Side-chain changes in a minibinder against a bacterial HPt domain-containing protein

Target, a bacterial HPt domain-containing protein: MNFRKLAESQGLEEDEFLELVELFVETCASDLDRLQSAIARGDTQLAVQAAHSIKGASGNLGLHEIYEMAKSVEEKAREKSLEGATEAVKAMREKNDQLSESLRKLG

Starting binder: GPNKRMVIRALRRRGDSPVNRHLISFLERWDGGDIDDSVAEFRAILEADPRVTADETSRAVHILRIVLSMLVYDN

A model of the two together, with the target as the first chain:
């Protein structure tokens, strides 16, 4: 991940952007836990809430891969479907872990 | 909620500037609500402060939108 180029595309200083990505990694992990709980309970309303938060934050940071997965989960959950949600959580968590690792290598 | 505390703590570490003070103060008062309306209100606050440049306003508005997205369901 080239954080400098991504920060520039968002009109942010690199240090500002990296702080926001750090916050995102933490809040995304929390929201993924909520989404996983929603899936286990069959709670599509909780799934909408958790996916919406991930979608909004990732979209505003330009984290396109996580954004698209969260958007898909949110759309299906609004239609009362959790089809594919477990796989999406796993994939988003893998991407979030990769972000976290990339931040640690910079520090 | 816990996410709000985390965000405010991170902002405090950035240092003491008029823009940073506005961000923290706004987030402390933010009680939920429409993000677009909140961002518009925040922009107006920054535009009224002569110590804040137009470039600083644009960046801070974008930063606020990002962090509010993290706080939408922060119970």
């Amino acid at each position: 991940m080239n954080f400098r180029k991504l920060a520039e595309s968002q009109g942010l200083e690199e240090d500002e952007f990296l702080e926001l990505v750090e916050l995102f990694v933490e809040t995304c992990a929390s929201d993924l836990d909520r989404l996983q709980s929603a899936i286990a309970r069959g709670d599509t309303q909780l799934a909408v809430q958790a996916a919406h938060s991930i979608k909004g934050a990732s979209g505003n940071l330009g984290l396109h891969e996580i954004y698209e997965m969260a958007k898909s989960v949110e759309e299906k959950a609004r239609e009362k479907s959790l089809e594919g949600a477990t796989e999406a959580v796993k994939a988003m968590r893998e991407k979030n872990d990769q972000l976290s690792e990339s931040l640690r290598k910079l520090g | 909620g816990p996410n709000k505390r985390m965000v405010i703590r991170a902002l405090r570490r950035r240092g003491d500037s008029p823009v940073n003070r506005h961000l923290i103060s706004f987030l402390e008062r933010w009680d939920g609500g429409d993000i677009d309306d909140s961002v518009a209100e925040f922009r107006a606050i920054l535009e009224a402060d002569p110590r804040v440049t137009a470039d600083e306003t644009s960046r801070a508005v974008h930063i606020l939108r990002i962090v509010l997205s993290m706080l939408v369901y922060d119970n």

All structures and outcomes here were predicted by computer, and none has been tested experimentally.

1. R14Y replaced an arginine in the binder's first helix that formed salt bridges with the target's Glu16 and Glu19. Predicted binding was about the same, and the starting design remained the incumbent. Tyr14 lay against the target's Asp15 and Glu16, while the binder's His62 gained a hydrogen bond to the backbone of target Asn60. These contacts may have offset the lost bridges.

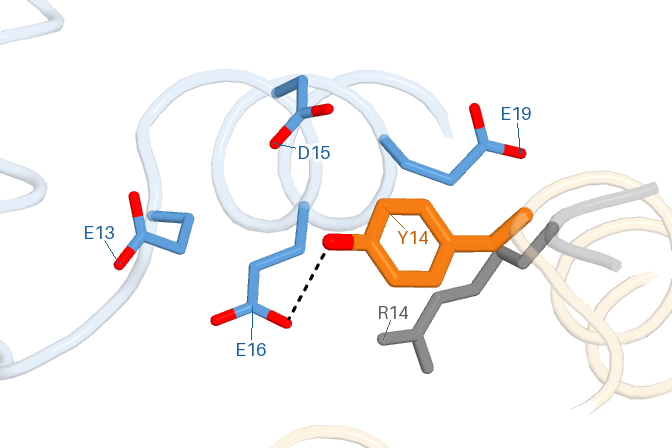
R14Y beside the target's Asp15, Glu16 and Glu19, with the old side chain in gray, the new one in orange and target residues in blue. Throughout, dashed lines are the polar contacts of just the one model drawn; the discussion ignores those that don't recur across predictions.

2. M70H changed a methionine in the binder's fourth helix that rested against the target's Leu23, Phe24 and Thr27. The variant came out far behind in the prediction. His70 touched the target's Phe24 and Ala57 and hydrogen-bonded to Thr27, but missed Leu23. A rigid, polar ring probably suited this largely hydrophobic patch less well than flexible methionine.

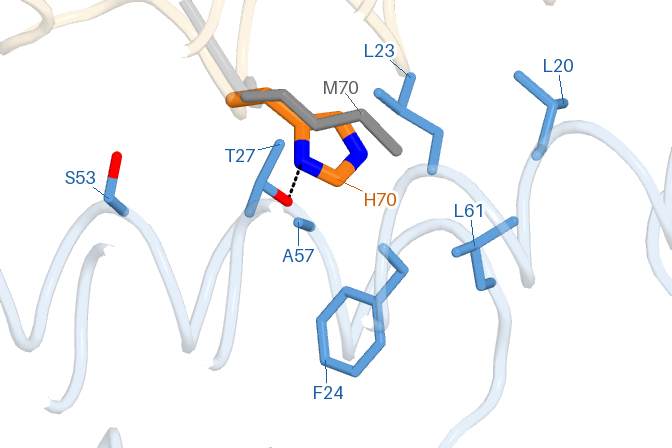
M70H among the target's Leu23, Phe24, Thr27 and Ala57.

3. M6N altered a first-helix methionine that lay against the target's Leu23 and Glu26. It made little difference to the prediction and was not kept. Asn6 only grazed those residues, and backbone hydrogen bonds appeared elsewhere, to the target's Ser53 and Arg34. Either Met6 contributed little or those bonds compensated.

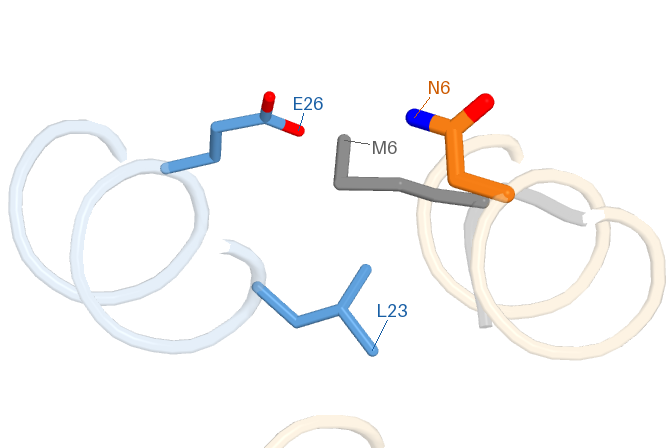
M6N near the target's Leu23 and Glu26.

4. M70S put serine in place of the binder methionine that contacted the target's Leu23, Phe24 and Thr27. The result was a far poorer predicted binder. Ser70 made only glancing contacts, none with Leu23 or Phe24, and the binder's Ser69 lost touch with target Ala57. Such a small, polar side chain likely left the hydrophobic patch unfilled.

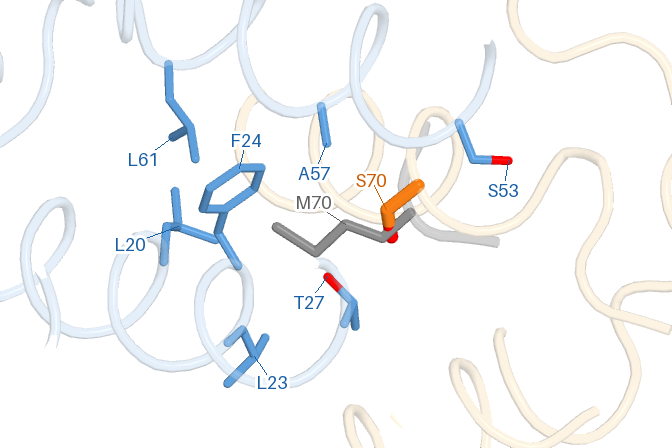
M70S with the target's Leu23, Phe24, Thr27, Ser53 and Ala57.

5. I66N replaced a fourth-helix isoleucine seated against the target's Leu20, Asn60 and Leu61. The change was predicted to diminish binding. Of those partners Asn66 kept only Leu20, and the binder's Ser69 came away from target Gly56. An amide was probably a poor substitute for hydrocarbon next to the leucines.

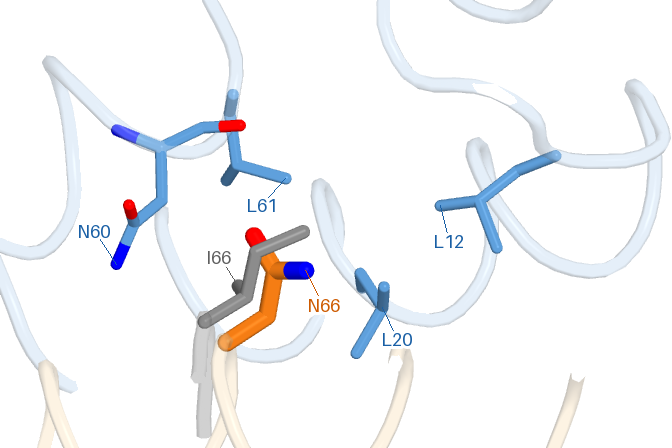
I66N beside the target's Leu20, Asn60 and Leu61.

6. V72A trimmed a fourth-helix valine that only brushed the target's His52 and Ser53. The prediction put it level with the incumbent, which stayed. Ala72 made a backbone hydrogen bond to target Ser53, and the valine side chain seemed to have added little.

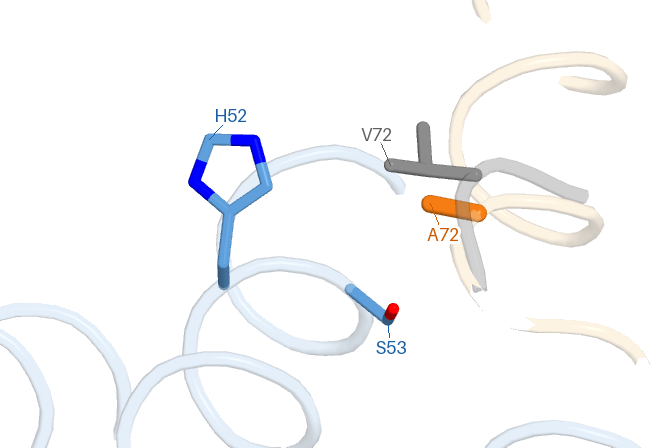
V72A near the target's His52 and Ser53.

7. M70I substituted another hydrophobic residue for the methionine facing the target's Leu23, Phe24 and Thr27. This design came out behind in the prediction. Ile70 kept the same partners, but the binder's Ile63 lost target Leu20 and its Ser69 lost target Gly56. Branching close to the backbone may have disturbed how the helix sat, suggesting that shape mattered here as well as hydrophobicity.

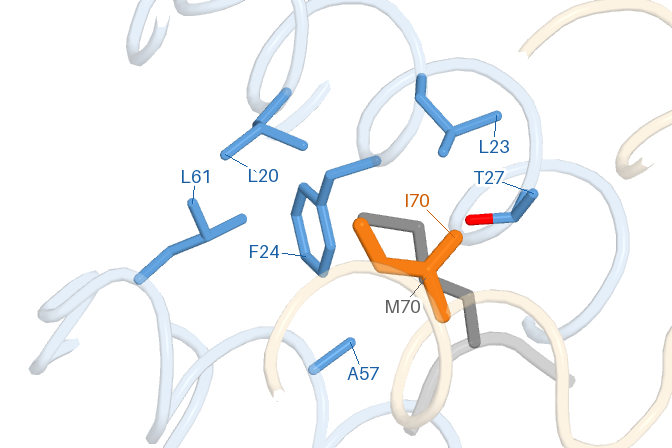
M70I among the target's Leu20, Leu23, Phe24 and Thr27.

8. A60Y enlarged a fourth-helix alanine that had no consistent contact with the target. The variant was a better predicted binder and became the incumbent. Tyr60 itself only skimmed target Glu16. However, the binder's Arg14 gained a salt bridge to target Asp15 and settled against Glu16, while its Arg59 reached target Glu13. The benefit may have been indirect, with the ring helping to position these arginines along the acidic surface.

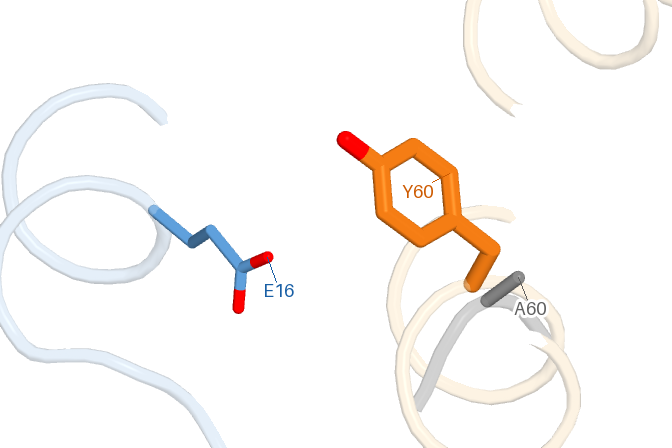
A60Y near the target's Glu16.

9. R59K changed a fourth-helix arginine that lay along the target's Leu12, Glu13 and Glu16 and formed a salt bridge with the last. Predicted binding held roughly steady, and arginine was retained. Lys59 gave up Glu13 but preserved the Leu12 contact and the bridge, so either long, positive side chain appeared to serve.

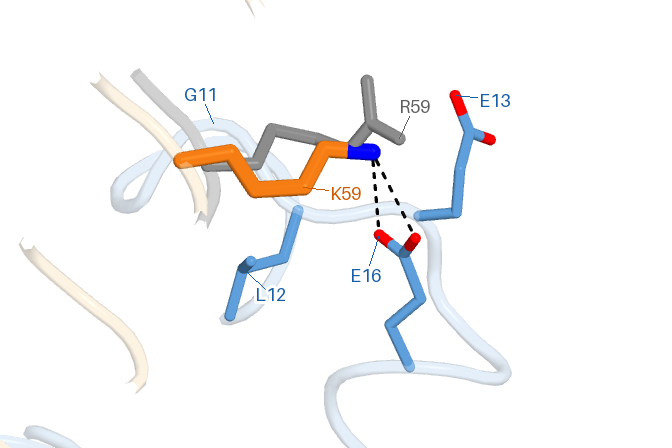
R59K beside the target's Leu12, Glu13 and Glu16.

10. I66V shortened by one carbon the isoleucine touching the target's Leu20, Asn60 and Leu61. It came out ahead in the prediction and joined Tyr60 in the incumbent. Val66 had the same partners, so the contacts did not explain the gain. The smaller side chain may have fitted more comfortably while staying nonpolar.

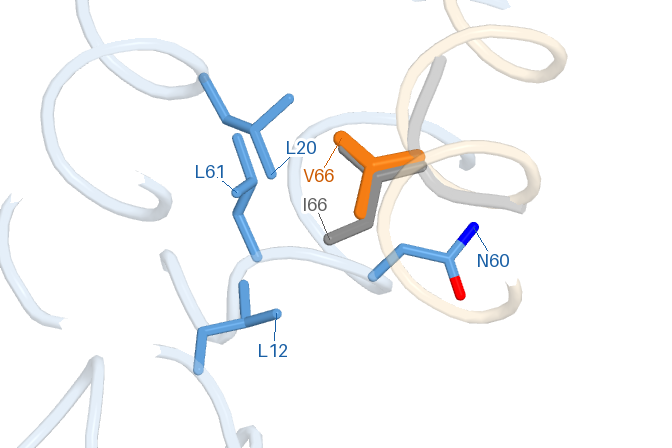
I66V with the target's Leu20, Asn60 and Leu61.

11. V66M lengthened that side chain, replacing the valine against the target's Leu20, Asn60 and Leu61. This was predicted to diminish binding greatly. Met66 kept those contacts and also reached the target's Gln10 and Leu12, but target Asn60 lost both its backbone hydrogen bond with the binder's His62 and its contact with the binder's Arg65. Methionine was probably too large for the space and displaced its neighbours.

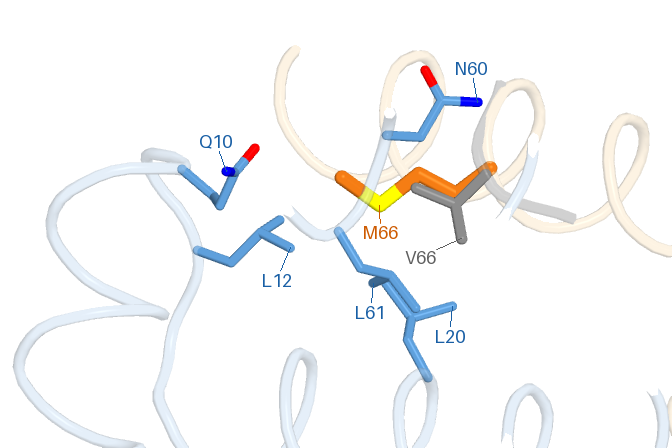
V66M among the target's Gln10, Leu12, Leu20, Asn60 and Leu61.

12. H62R replaced a fourth-helix histidine that rested on the target's Gln10 and Leu12 and hydrogen-bonded to Gln10 and the backbone of Asn60. A poorer predicted binder resulted. Arg62 kept the Gln10 and Leu12 contacts and added a bond to the Gln10 backbone, but lost the link to Asn60. The compact histidine ring seemed better shaped to span these parts of the target.

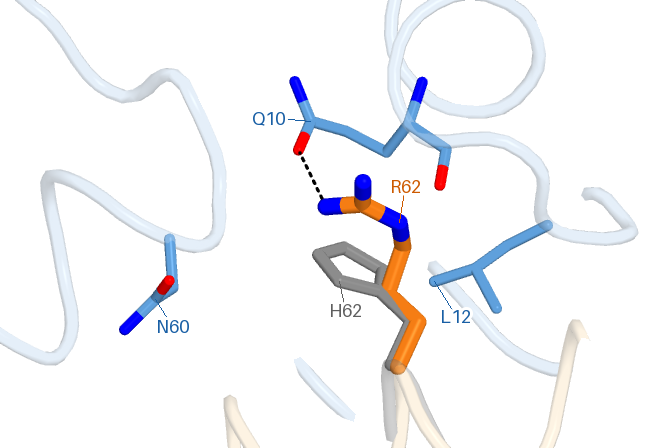
H62R beside the target's Gln10, Leu12 and Asn60.

13. H62F exchanged the same histidine, with its hydrogen bonds to the target's Gln10 and Asn60, for a nonpolar ring. The prediction placed it behind the incumbent. Phe62 still lay against the target's Gln10 and Leu12 but could form neither bond. Together with the previous round, this suggested that the position needed precisely placed polar atoms.

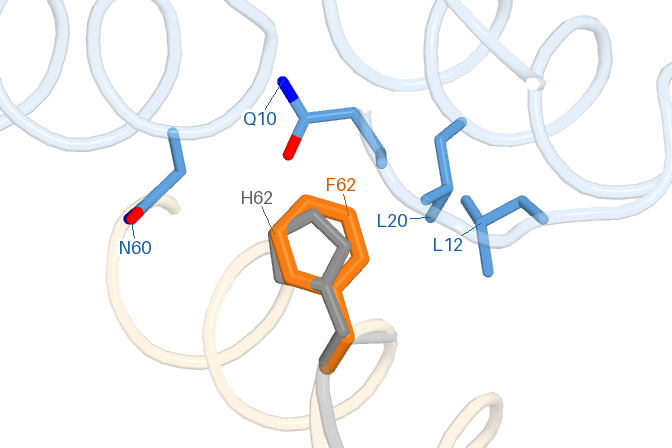
H62F with the target's Gln10, Leu12, Leu20 and Asn60.

14. R59Y put tyrosine in place of the arginine that touched the target's Leu12 and Glu13 and paired with Glu16. The design fell far behind in the prediction. Tyr59 contacted Leu12 and Glu16 without a salt bridge, and the binder's Met6 and Val7 both parted from target Leu23. Since lysine had been tolerated, losing the positive charge was a likely cause.

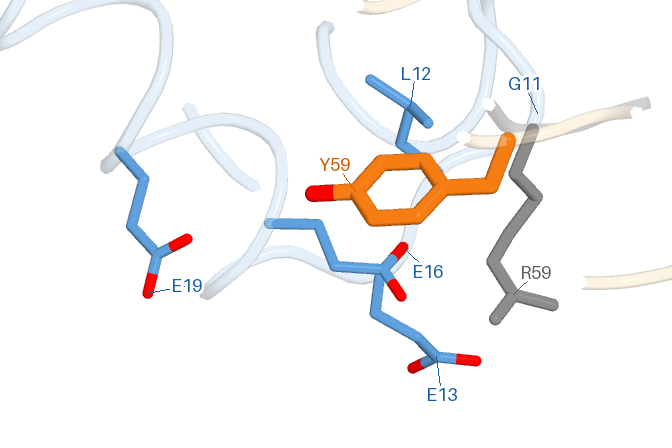
R59Y near the target's Leu12, Glu13 and Glu16.

15. Y73R changed a tyrosine in the binder's closing loop that leaned on the target's Gln49 and His52 and made a backbone hydrogen bond to Arg34. It was predicted to diminish binding. Arg73 retained only the Gln49 contact. The ring probably offered His52 a better surface, and a positive charge may have been unwelcome near target Arg34.

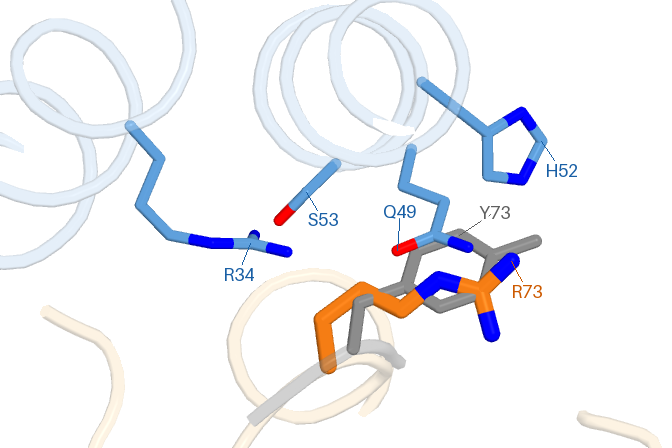
Y73R beside the target's Arg34, Gln49 and His52.

16. L11W replaced a first-helix leucine that made no lasting contact with the target. The change was predicted to boost binding and was carried forward with Tyr60 and Val66. Trp11 reached the target's Glu19, Leu20 and Leu23. The binder's Ala10 also met target Glu19 and Leu23, and its Arg13 formed a salt bridge with Glu19. The large ring likely filled a gap that leucine could not span.

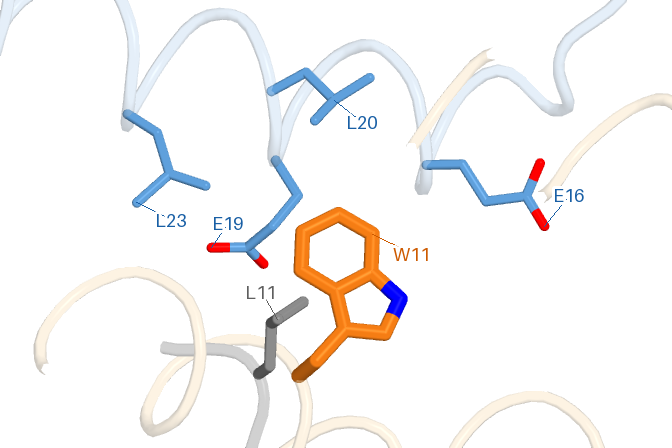
L11W among the target's Glu19, Leu20 and Leu23.

17. W11F reduced the size of the ring lying against the target's Glu19, Leu20 and Leu23. The two designs were about even in the prediction, and tryptophan stayed. Phe11 touched only Leu20, while the binder's Arg14 moved against target Glu19. An aromatic ring that reached Leu20 may have supplied most of this position's value.

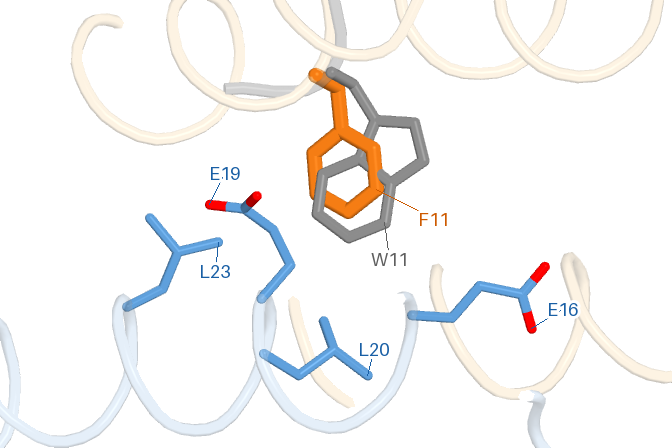
W11F with the target's Glu19, Leu20 and Leu23.

18. I63F enlarged a fourth-helix isoleucine nestled against the target's Leu12, Glu16 and Leu20. It gave a far poorer predicted binder. Phe63 lost Leu12, the binder's Trp11 lost target Leu20, and its Ala10 separated from target Glu19 and Leu23. Despite new contacts elsewhere, the ring probably crowded the space around Leu20 and unsettled the first helix.

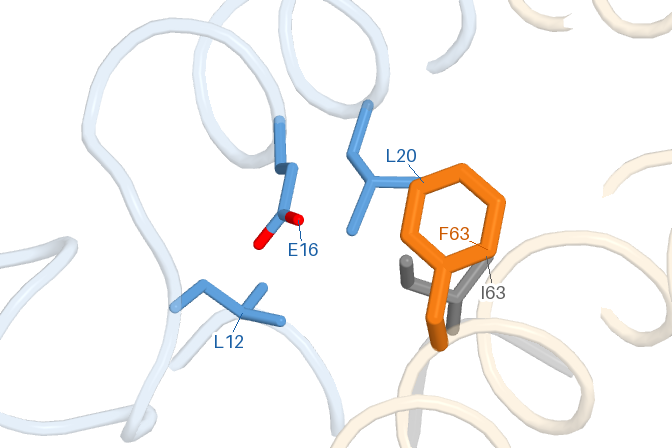
I63F beside the target's Leu12, Glu16 and Leu20.

The best design overall came from round 16 and carried L11W, A60Y and I66V. It came out far ahead of the start in the prediction, and its interface was modelled with confidence.

Final binder: GPNKRMVIRAWRRRGDSPVNRHLISFLERWDGGDIDDSVAEFRAILEADPRVTADETSRYVHILRVVLSMLVYDN

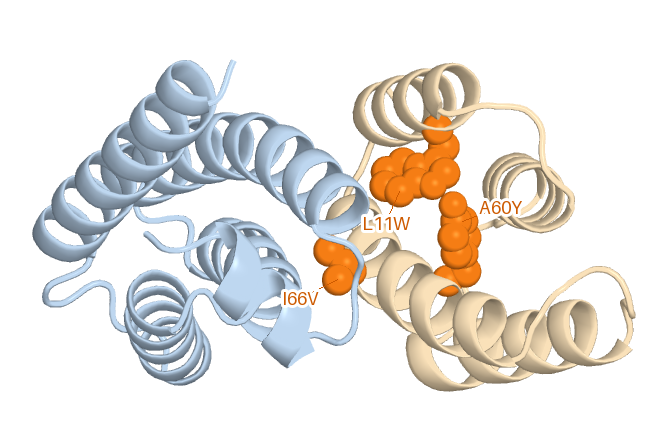
The whole final complex, with the target in pale blue, the binder in pale orange and the L11W, A60Y and I66V side chains as orange spheres.

The predictions favored a closely fitted hydrophobic centre over the target's Leu12, Leu20, Leu23, Phe24 and Leu61. On the binder, that meant methionine at 70, compact valine at 66, isoleucine over phenylalanine at 63, and tryptophan or phenylalanine at 11.

Around that centre, they favored binder arginine or lysine at 59 to pair with target Glu16, histidine at 62 to link target Gln10 and Asn60, and tyrosine at 73 against target Gln49 and His52. Tyrosine at binder position 60 also helped, apparently through the arginines facing the acidic surface. Binder positions 6, 14 and 72 each tolerated the one change tried there.

The choices to avoid, by these predictions, were polar residues at 66 or 70, branching near the backbone at 70, extra bulk at 63 or 66, loss of the charge at 59, and replacements that broke the contacts of the binder's His62 or Tyr73. Larger side chains improved predicted binding at 11 and 60, which had not been engaging the target, and sharply reduced it at 63 and 66, which already sat against it.